Student: What is the target?

Tutor: A DUF1330 domain-containing protein, possibly just one domain of it. The binder, an antibody Fv, sits on a mostly helical site mixing charged and hydrophobic residues.

Student: Here is the target sequence: MKGYWLILKAEVSDQEAQAKYNRLWRPIEERYEARINPTKVPPLLVEVRDAPHVIVVEFPSPEAAKACYEDSDYQEARRVALRAAPRELMILQGDLG

And the starting Fv: VH: EVQLQQSGAELVKPGASVKLSCTASGFTFSKVTMHWVKQRPEQGLEWIGRILLTIDLIKYDPKFQGKATITADTSSNSAYLQLSSLTSEDTAVYYCSRDYQHVPLAYWGQGTLVTVSA VL: DIQMTQSPSSLSASLGGKVTITCKASQDIENFLAWYQHKPGKGPRLLIHYADTLLPGIPSRFSGSGSGRDYSFSISNLEPEDIATYYCLQSLKLSTFGGGTKLEIK

Predicted complex (target, then binder):
């Protein structure tokens, strides 16, 4: 059973912060075996408010998804991500298939 | 002070299995990635695999799939490497190592010599 | 799988001199490259991570540089204690050591 984050992200307003976040994220991605947008096809946005970017992150288990968010290295990266753009992040519970 | 203590040298016969241990001490981090690395005489270092102790998330280099089995006991901050179907090519020093935050393979154990001899 | 090609396989240099070792990755590894020193009878010692960042306590005569697929490691003002085998390690996807470079002082 996989675990998932759903991220609804506004347009990036601080490109330097976004680049720093990307750097901090890469070892975390490897640590938790995360896959960004596992379908490899951009979502079709039909009804959105202020989040033109939708990101799905897949993890090998629900435990991995939760542990990744609670990881102190991720929390450091998160603070940088929030400087780059506002976002909502949800950890999806249950089996998506 | 972070220390990784590895189990003692092993002399084993071809076809047998061996289980090596690595115990971390002197740190307070709950999120630890432990790695295993092989060093044959006259050969370089080879990464075997890793385990994220808190959730038992394990990954191997494809060359060691089926040869190596990594397990852990998070209550004792210990990781284990089991090597199966031993041959002379398994004669090596085996190191455990751990990450420190974003720094890969930052701390290393002293190594365990495994000698496979008839 | 990311392959690492380390050159040269061995080096001989004079005390006080400078040596340079290179590693080439089979794909962009985004500066996720580390350099290790390995002496017989001891575990490897991490010198540099993220291509160019020295660990605390490592002398500044050790240096690293590079980006993308191509990385370099240098030791200046060589000392007898620098006799060792040196390895690069990529850590972007899994981990892969380079083949190593034995350094000798002539």
């Amino acid at each position: 059973m996989k675990g998932y984050w759903l991220i609804l992200k506004a347009e990036v307003s601080d490109q330097e912060a976004q680049a720093k976040y990307n750097r901090l994220w890469r070892p975390i991605e490897e640590r938790y075996e995360a896959r960004i947008n596992p379908t490899k096809v951009p979502p079709l946005l039909v009804e959105v408010r202020d989040a033109p970017h939708v990101i799905v992150v897949e993890f090998p288990s629900p435990e991995a998804a939760k542990a990744c968010y609670e990881d102190s290295d991720y929390q450091e990266a998160r603070r940088v991500a929030l400087r780059a753009a506002p976002r909502e992040l949800m950890i999806l519970q249950g089996d998506l298939g | 002070e972070v220390q990784l203590q590895q189990s003692g040298a092993e002399l084993v016969k071809p076809g047998a299995s061996v289980k090596l241990s690595c115990t971390a001490s002197g740190f307070t981090f709950s999120k630890v990635t432990m790695h295993w690395v092989k060093q044959r005489p006259e050969q370089g270092l080879e990464w075997i695999g890793r385990i994220l102790l808190t959730i038992d998330l394990i990954k191997y280099d494809p060359k060691f799939q089926g040869k190596a089995t990594i397990t852990a006991d998070t209550s004792s901050n210990s990781a284990y490497l089991q090597l199966s179907s031993l041959t002379s090519e398994d004669t090596a020093v085996y190191y455990c190592s751990r990450d420190y935050q974003h720094v890969p393979l930052a701390y290393w154990g002293q190594g365990t010599l495994v000698t496979v001899s008839a | 799988d990311i392959q690492m090609t380390q050159s040269p396989s061995s080096l001989s240099a004079s005390l006080g001199g400078k040596v340079t070792i290179t590693c080439k990755a089979s794909q962009d590894i985004e500066n996720f490259l580390a350099w290790y020193q390995h002496k017989p009878g001891k575990g490897p010692r991490l010198l540099i991570h993220y291509a160019d960042t020295l660990l605390p306590g490592i002398p500044s005569r050790f240096s690293g540089s590079g980006s993308g697929r191509d990385y370099s490691f240098s030791i200046s003002n060589l000392e007898p204690e620098d006799i060792a085998t040196y390895y690069c390690l990529q850590s972007l996807k899994l981990s892969t050591f380079g083949g190593g470079t034995k350094l000798e002082i002539k």

How should I read the results?

Tutor: Every structure and change in binding is a computer prediction, not a measurement. Numbering runs sequentially along each chain. Binder residues carry HC or LC, for heavy or light chain; unlabelled residues are the target's.

Initially, HC CDR-H2 lies along E30 to E33, HC CDR-H3 reaches R31 and D73, and the LC loops meet R23, R26, P27 and E30. Each trial is compared with the working design, the best so far.

Student: What happens with HC K31→R and LC F32→L?

Tutor: The variant is predicted to bind far worse, with no reliable placement. HC K31 has no steady contact, while LC F32 rests against R26 and P27. Losing that ring is the likelier cause, though neither swap is tested alone.

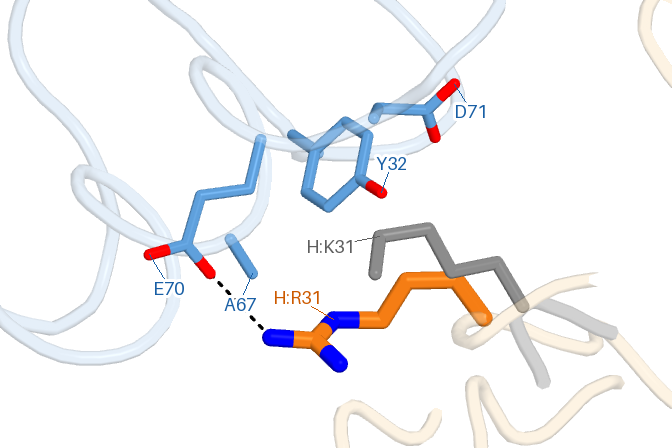
HC K31→R near Y32, A67, E70 and D71, with the old side chain gray, the new orange and target residues blue. Here and below, any dashes link polar atoms that lie close in one sampled model; only those that persist from model to model count as bonds in the text.

Student: And HC T33→R with HC L52→T?

Tutor: Predicted binding is again far worse, and the pose uncertain. HC T33 grazes R31, so an arginine there might crowd and repel it. Threonine also offers less surface than HC L52 lays against R31 and Y32.

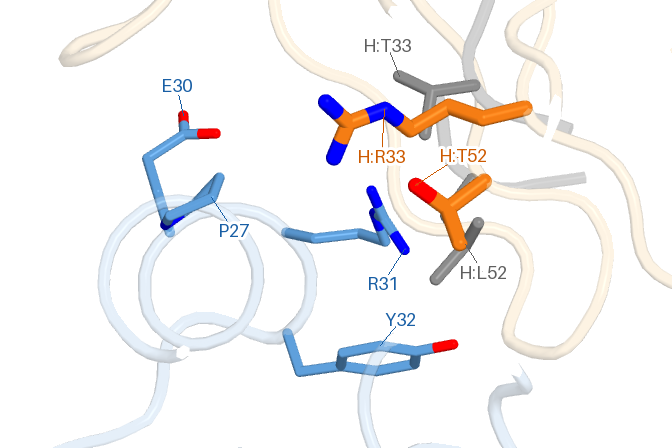
HC T33→R and HC L52→T beside P27, E30, R31 and Y32.

Student: How about HC L52→F with LC Y50→S?

Tutor: That is also predicted to bind far worse, without a dependable pose. Phenylalanine may be too bulky beside R31 and Y32, and serine cannot cover R23 as the LC Y50 ring does.

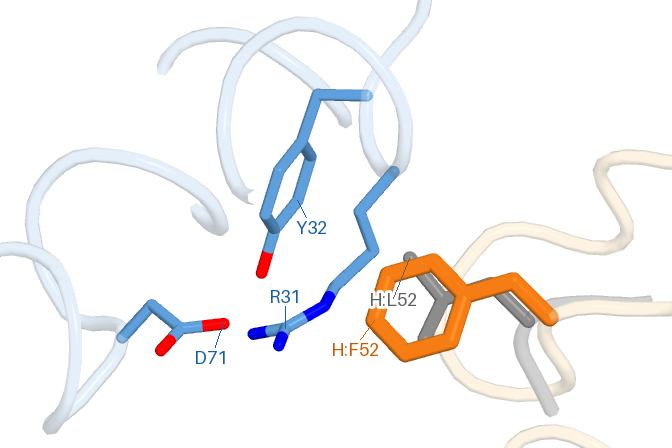
HC L52→F with R31, Y32 and D71.

Student: What do LC L92→Q and LC L94→S do?

Tutor: Predicted binding is about unchanged, so neither is kept. LC 92 still only brushes R26 and E30. LC 94 keeps its hydrogen bond to E30, which uses the binder's backbone and so can survive a swap. The salt bridge to E30 passes from HC R50 to HC K59.

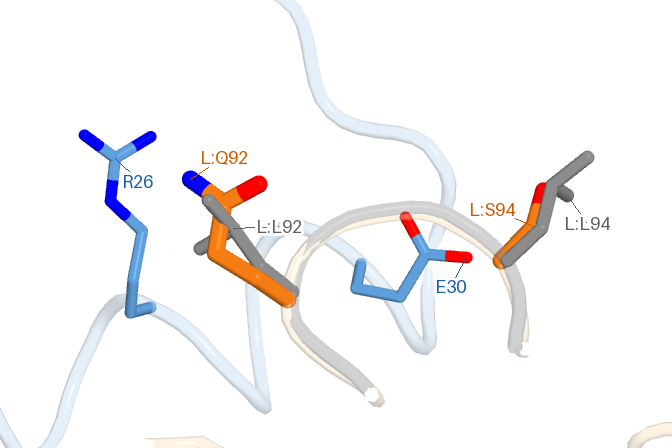
LC L92→Q and LC L94→S near R26 and E30.

Student: Next, HC I58→R and HC Q101→W?

Tutor: They are predicted to bind worse. HC 58 stays marginal to E33. Tryptophan leans on S72, but the backbone hydrogen bond from HC 101 to R31 disappears, as does HC L57's contact with P60. The large ring may displace the loop.

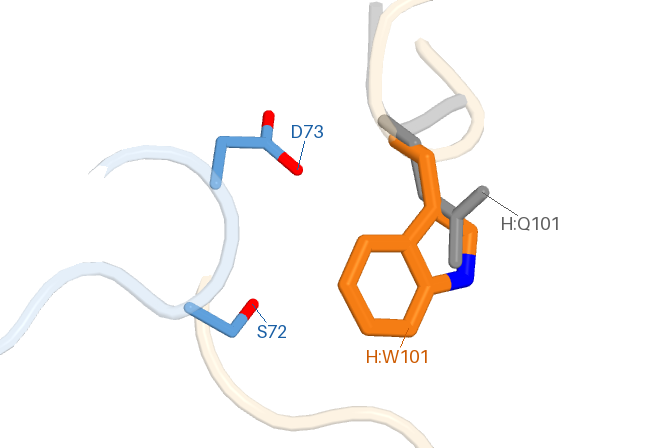
HC Q101→W beside S72 and D73.

Student: What about HC R50→F with HC I55→E?

Tutor: The prediction is far worse binding, with no trustworthy pose. Phenylalanine can make neither HC R50's salt bridge to E30 nor its hydrogen bond to that residue's backbone. HC I55 nestles against Y32, E63 and A64, where glutamate would probably be repelled by E63.

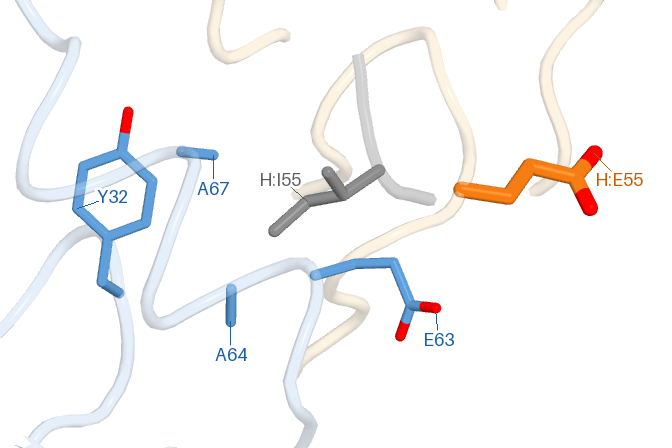
HC I55→E, overlaid on the working design's pose, with Y32, E63, A64 and A67.

Student: And HC S30→A, HC L52→N and LC T53→E together?

Tutor: This variant is predicted to bind better and becomes the working design. HC N52 trades leucine's nonpolar contacts for a hydrogen bond to the R31 backbone. LC E53 forms a salt bridge with R23, where threonine had no steady contact. HC 30 remains unengaged, while HC K59 gains a bridge to E33 and HC L57 leaves P60. The new polar pairings plausibly help, but their shares are unknown.

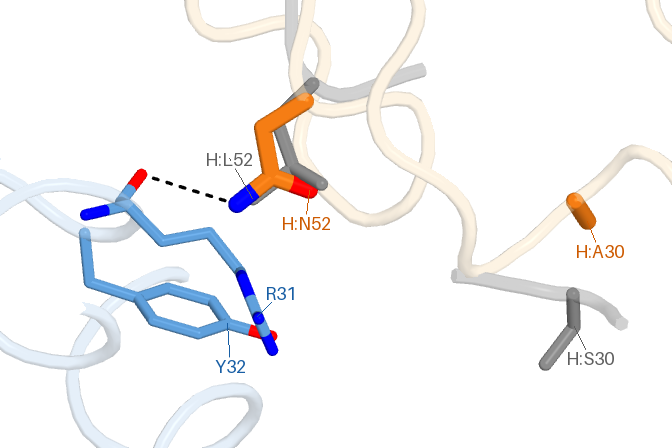
HC L52→N and HC S30→A near R31 and Y32.

Student: What comes of HC T33→V and HC H102→F?

Tutor: Better predicted binding, so both join the working design. Valine settles against R31, which threonine only grazed. HC F102 gives up histidine's hydrogen bond to E76, but retains L24, D73 and E76 as neighbours and adds I28. Covering hydrophobic surface seems worth more here than that bond.

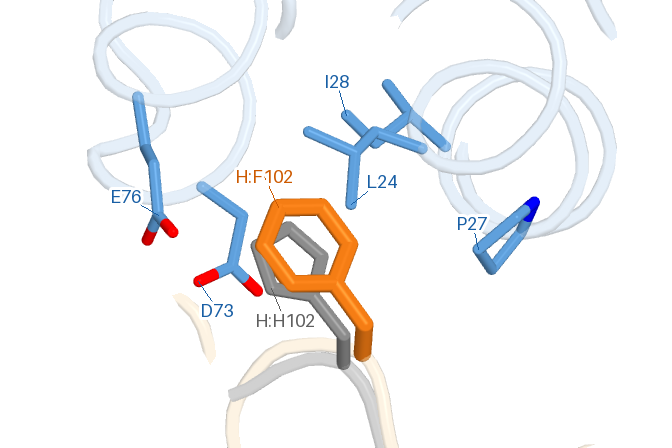
HC H102→F among L24, P27, I28, D73 and E76.

Student: Suppose we take HC N52→Y and HC F102→H?

Tutor: The pair is predicted to bind worse. Histidine regains the bond to E76 but loses I28. Tyrosine lies against R31 without asparagine's backbone bond. HC V33 also loses R31 and HC R50 loosens its hold on E30, suggesting that the larger residue disturbs its neighbours.

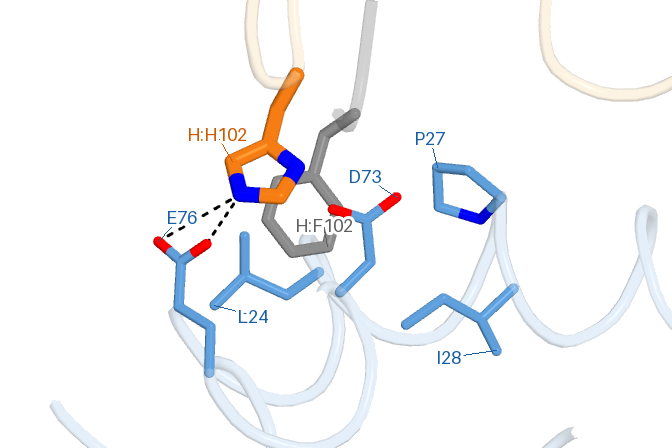
HC F102→H with L24, P27, I28, D73 and E76.

Student: How do LC E30→I and LC F32→I fare?

Tutor: Far worse in predicted binding, with no credible placement. The swaps remove the acid that pairs with R26 and the ring that now spans R23, R26 and P27. A branched side chain probably replaces that flat face poorly, as with leucine earlier.

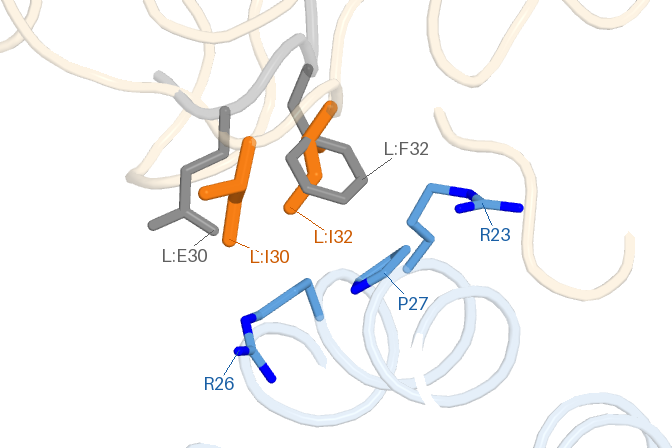
LC F32→I and LC E30→I near R23, R26 and P27.

Student: And HC Q101→R with LC L92→Y?

Tutor: Together they are predicted to bind better, and both enter the working design. HC R101 keeps the backbone bond to R31 and adds a salt bridge to E76. LC Y92 lies against R26 and hydrogen-bonds to it through its own backbone, where leucine hardly reached. HC L57 regains P60. These gains apparently outweigh the lost bridges from HC K59 to E33 and LC E30 to R26.

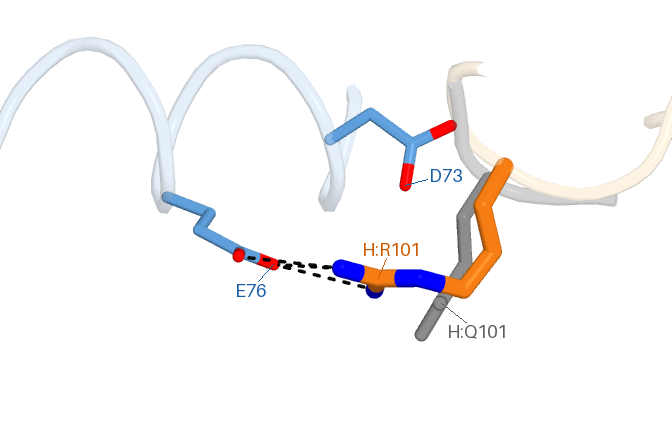
HC Q101→R beside D73 and E76.

Student: What about LC F32→Y, LC E53→T and LC Y92→F?

Tutor: Binding is predicted to be worse. LC Y32 keeps the ring contacts and adds a hydrogen bond to the R23 backbone, and LC F92 holds R26 as before. The evident loss is LC E53's salt bridge to R23, making that swap the main suspect.

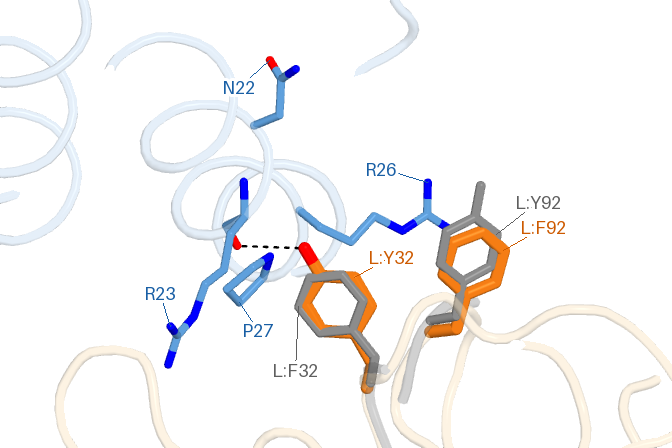
LC F32→Y and LC Y92→F with N22, R23, R26 and P27.

Student: Then HC T54→K, HC F102→Y and LC Y50→R?

Tutor: These are predicted to bind far worse. HC K54, previously peripheral, gains a hydrogen bond to Y32 and a salt bridge to D71. However, HC Y102 bonds to the D73 backbone while losing P27, I28 and E76. LC R50 puts positive charge beside R23, which parts from LC F32 and LC E53. Repulsion and lost hydrophobic contact could both contribute.

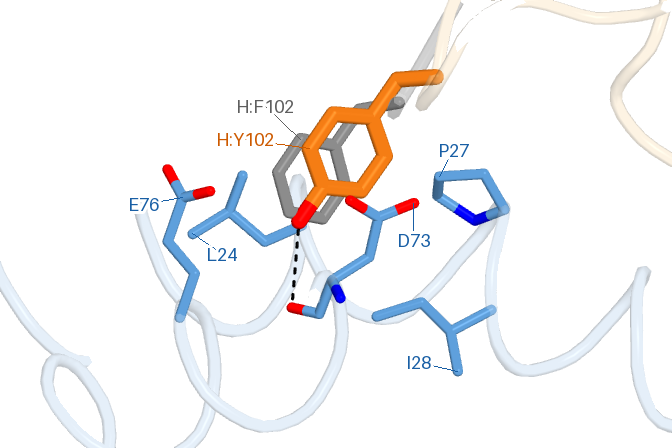
HC F102→Y among L24, P27, I28, D73 and E76.

Student: What follows from HC R50→N, HC N52→Q and LC F32→H?

Tutor: Worse predicted binding. The short HC N50 lets go of E30, although HC K59 picks it up, perhaps cushioning the loss. HC Q52 touches R31 and hydrogen-bonds to Y32, but drops the bond to the R31 backbone. LC H32 keeps R23 and R26 while losing P27.

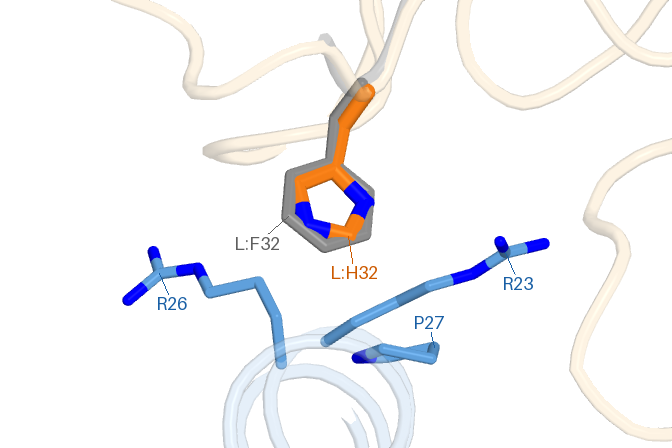
LC F32→H beside R23, R26 and P27.

Student: And HC R101→F with LC Y50→H?

Tutor: That combination is predicted to bind far worse. HC F101 retains the backbone bond to R31 and touches D73, but cannot form the salt bridge to E76, and HC F102 loses E76 too. LC H50 still meets R23. The missing charge pair may matter, though the contacts don't fully explain so large a drop.

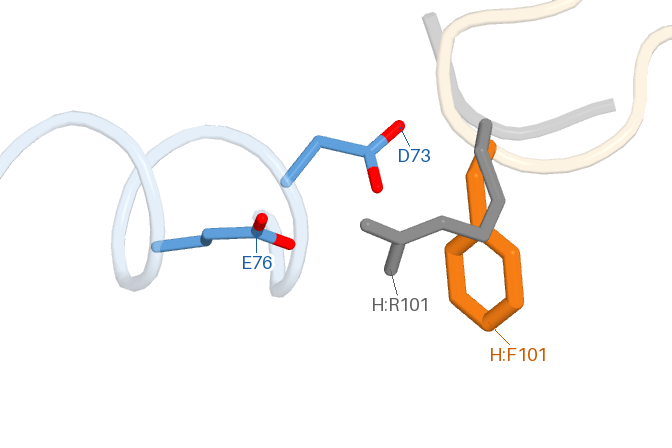
HC R101→F near D73 and E76.

Student: How about HC R50→K and LC E53→Q?

Tutor: The model predicts worse binding. Lysine preserves the salt bridge and hydrogen bond to E30 but fits less closely against it. Neutral LC Q53 only skims R23. HC K59 regains E33, yet that apparently doesn't compensate. As with threonine, removing the charge at LC 53 accompanies a decline.

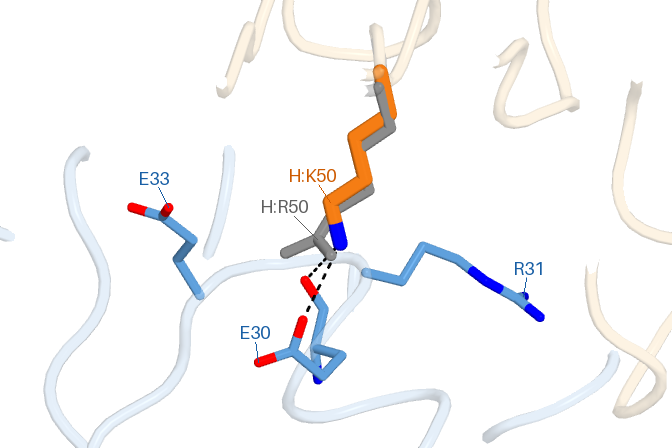
HC R50→K with E30, R31 and E33.

Student: What do HC N52→Q and HC F102→R give?

Tutor: Far worse predicted binding. HC Q52 again exchanges the R31 backbone bond for one to Y32. HC R102 looks well connected, touching L24, P27 and I28 and forming salt bridges with D73 and E76. The contacts alone don't explain the result; burying a charge against hydrophobic residues may cost more than those bridges return.

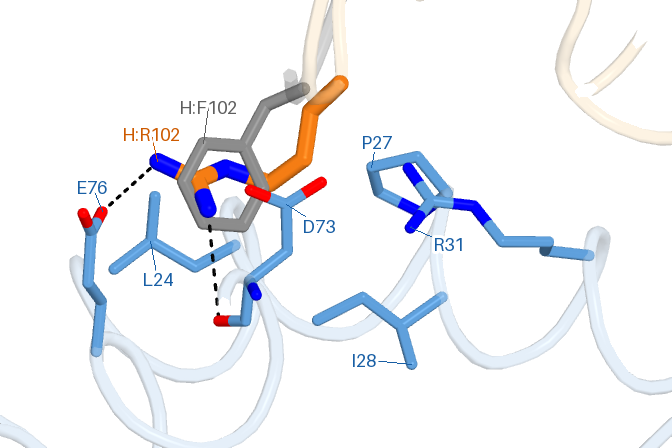
HC F102→R among L24, P27, I28, R31, D73 and E76.

Student: And HC R101→Y with LC Y92→D?

Tutor: This is predicted to bind far worse, and its placement is unreliable. Tyrosine cannot replace the salt bridge to E76. Aspartate might seem suited to R26, but it removes the ring lying against that residue. Either loss could be responsible.

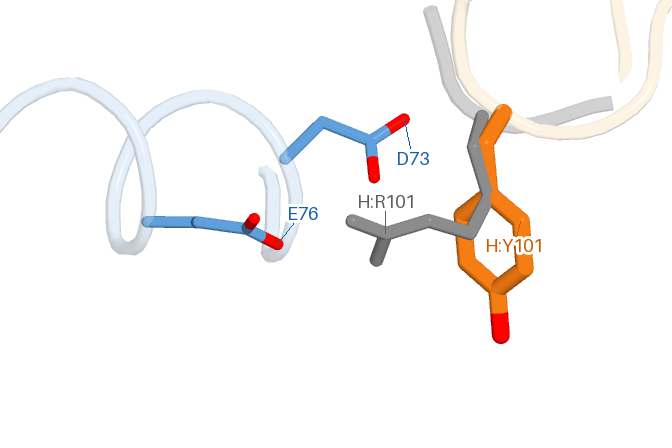
HC R101→Y, overlaid on the working design's pose, near D73 and E76.

Student: Which design comes out best overall?

Tutor: The working design carrying HC S30→A, HC T33→V, HC L52→N, HC Q101→R, HC H102→F, LC T53→E and LC L92→Y. It is predicted to bind far better than the start, with a confidently modelled interface.

Its sequence is: VH: EVQLQQSGAELVKPGASVKLSCTASGFTFAKVVMHWVKQRPEQGLEWIGRINLTIDLIKYDPKFQGKATITADTSSNSAYLQLSSLTSEDTAVYYCSRDYRFVPLAYWGQGTLVTVSA VL: DIQMTQSPSSLSASLGGKVTITCKASQDIENFLAWYQHKPGKGPRLLIHYADELLPGIPSRFSGSGSGRDYSFSISNLEPEDIATYYCLQSYKLSTFGGGTKLEIK

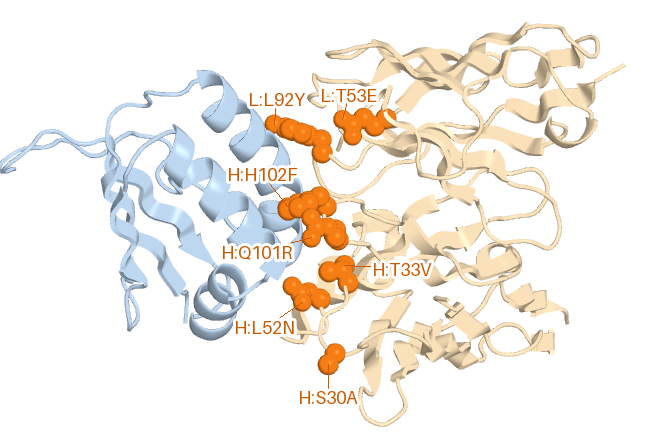
The whole final complex, with the target pale blue, the binder pale orange and side chains that differ from the start as orange spheres.

Student: So what does this target want from a binder?

Tutor: The predictions favor opposite charges at particular spots: arginine at HC 50 for E30, arginine at HC 101 for E76, and glutamate at LC 53 for R23. They favor a nonpolar ring at HC 102 over L24, P27 and I28, and aromatic faces at LC 32, LC 50 and LC 92 along R23, R26 and P27.

Around R31, they favor compact residues: valine at HC 33 and a backbone-bonding asparagine at HC 52. HC I55 and HC L57 supply hydrophobic cover for Y32, while LC 94 holds E30 through its backbone.

They disfavor polar or charged groups at HC 102, extra bulk at HC 52, rings at HC 101, non-aromatic residues at LC 32 and positive charge beside R23. Because the swaps come in groups, each preference is an inference, and added hydrogen bonds or salt bridges don't guarantee better predicted binding.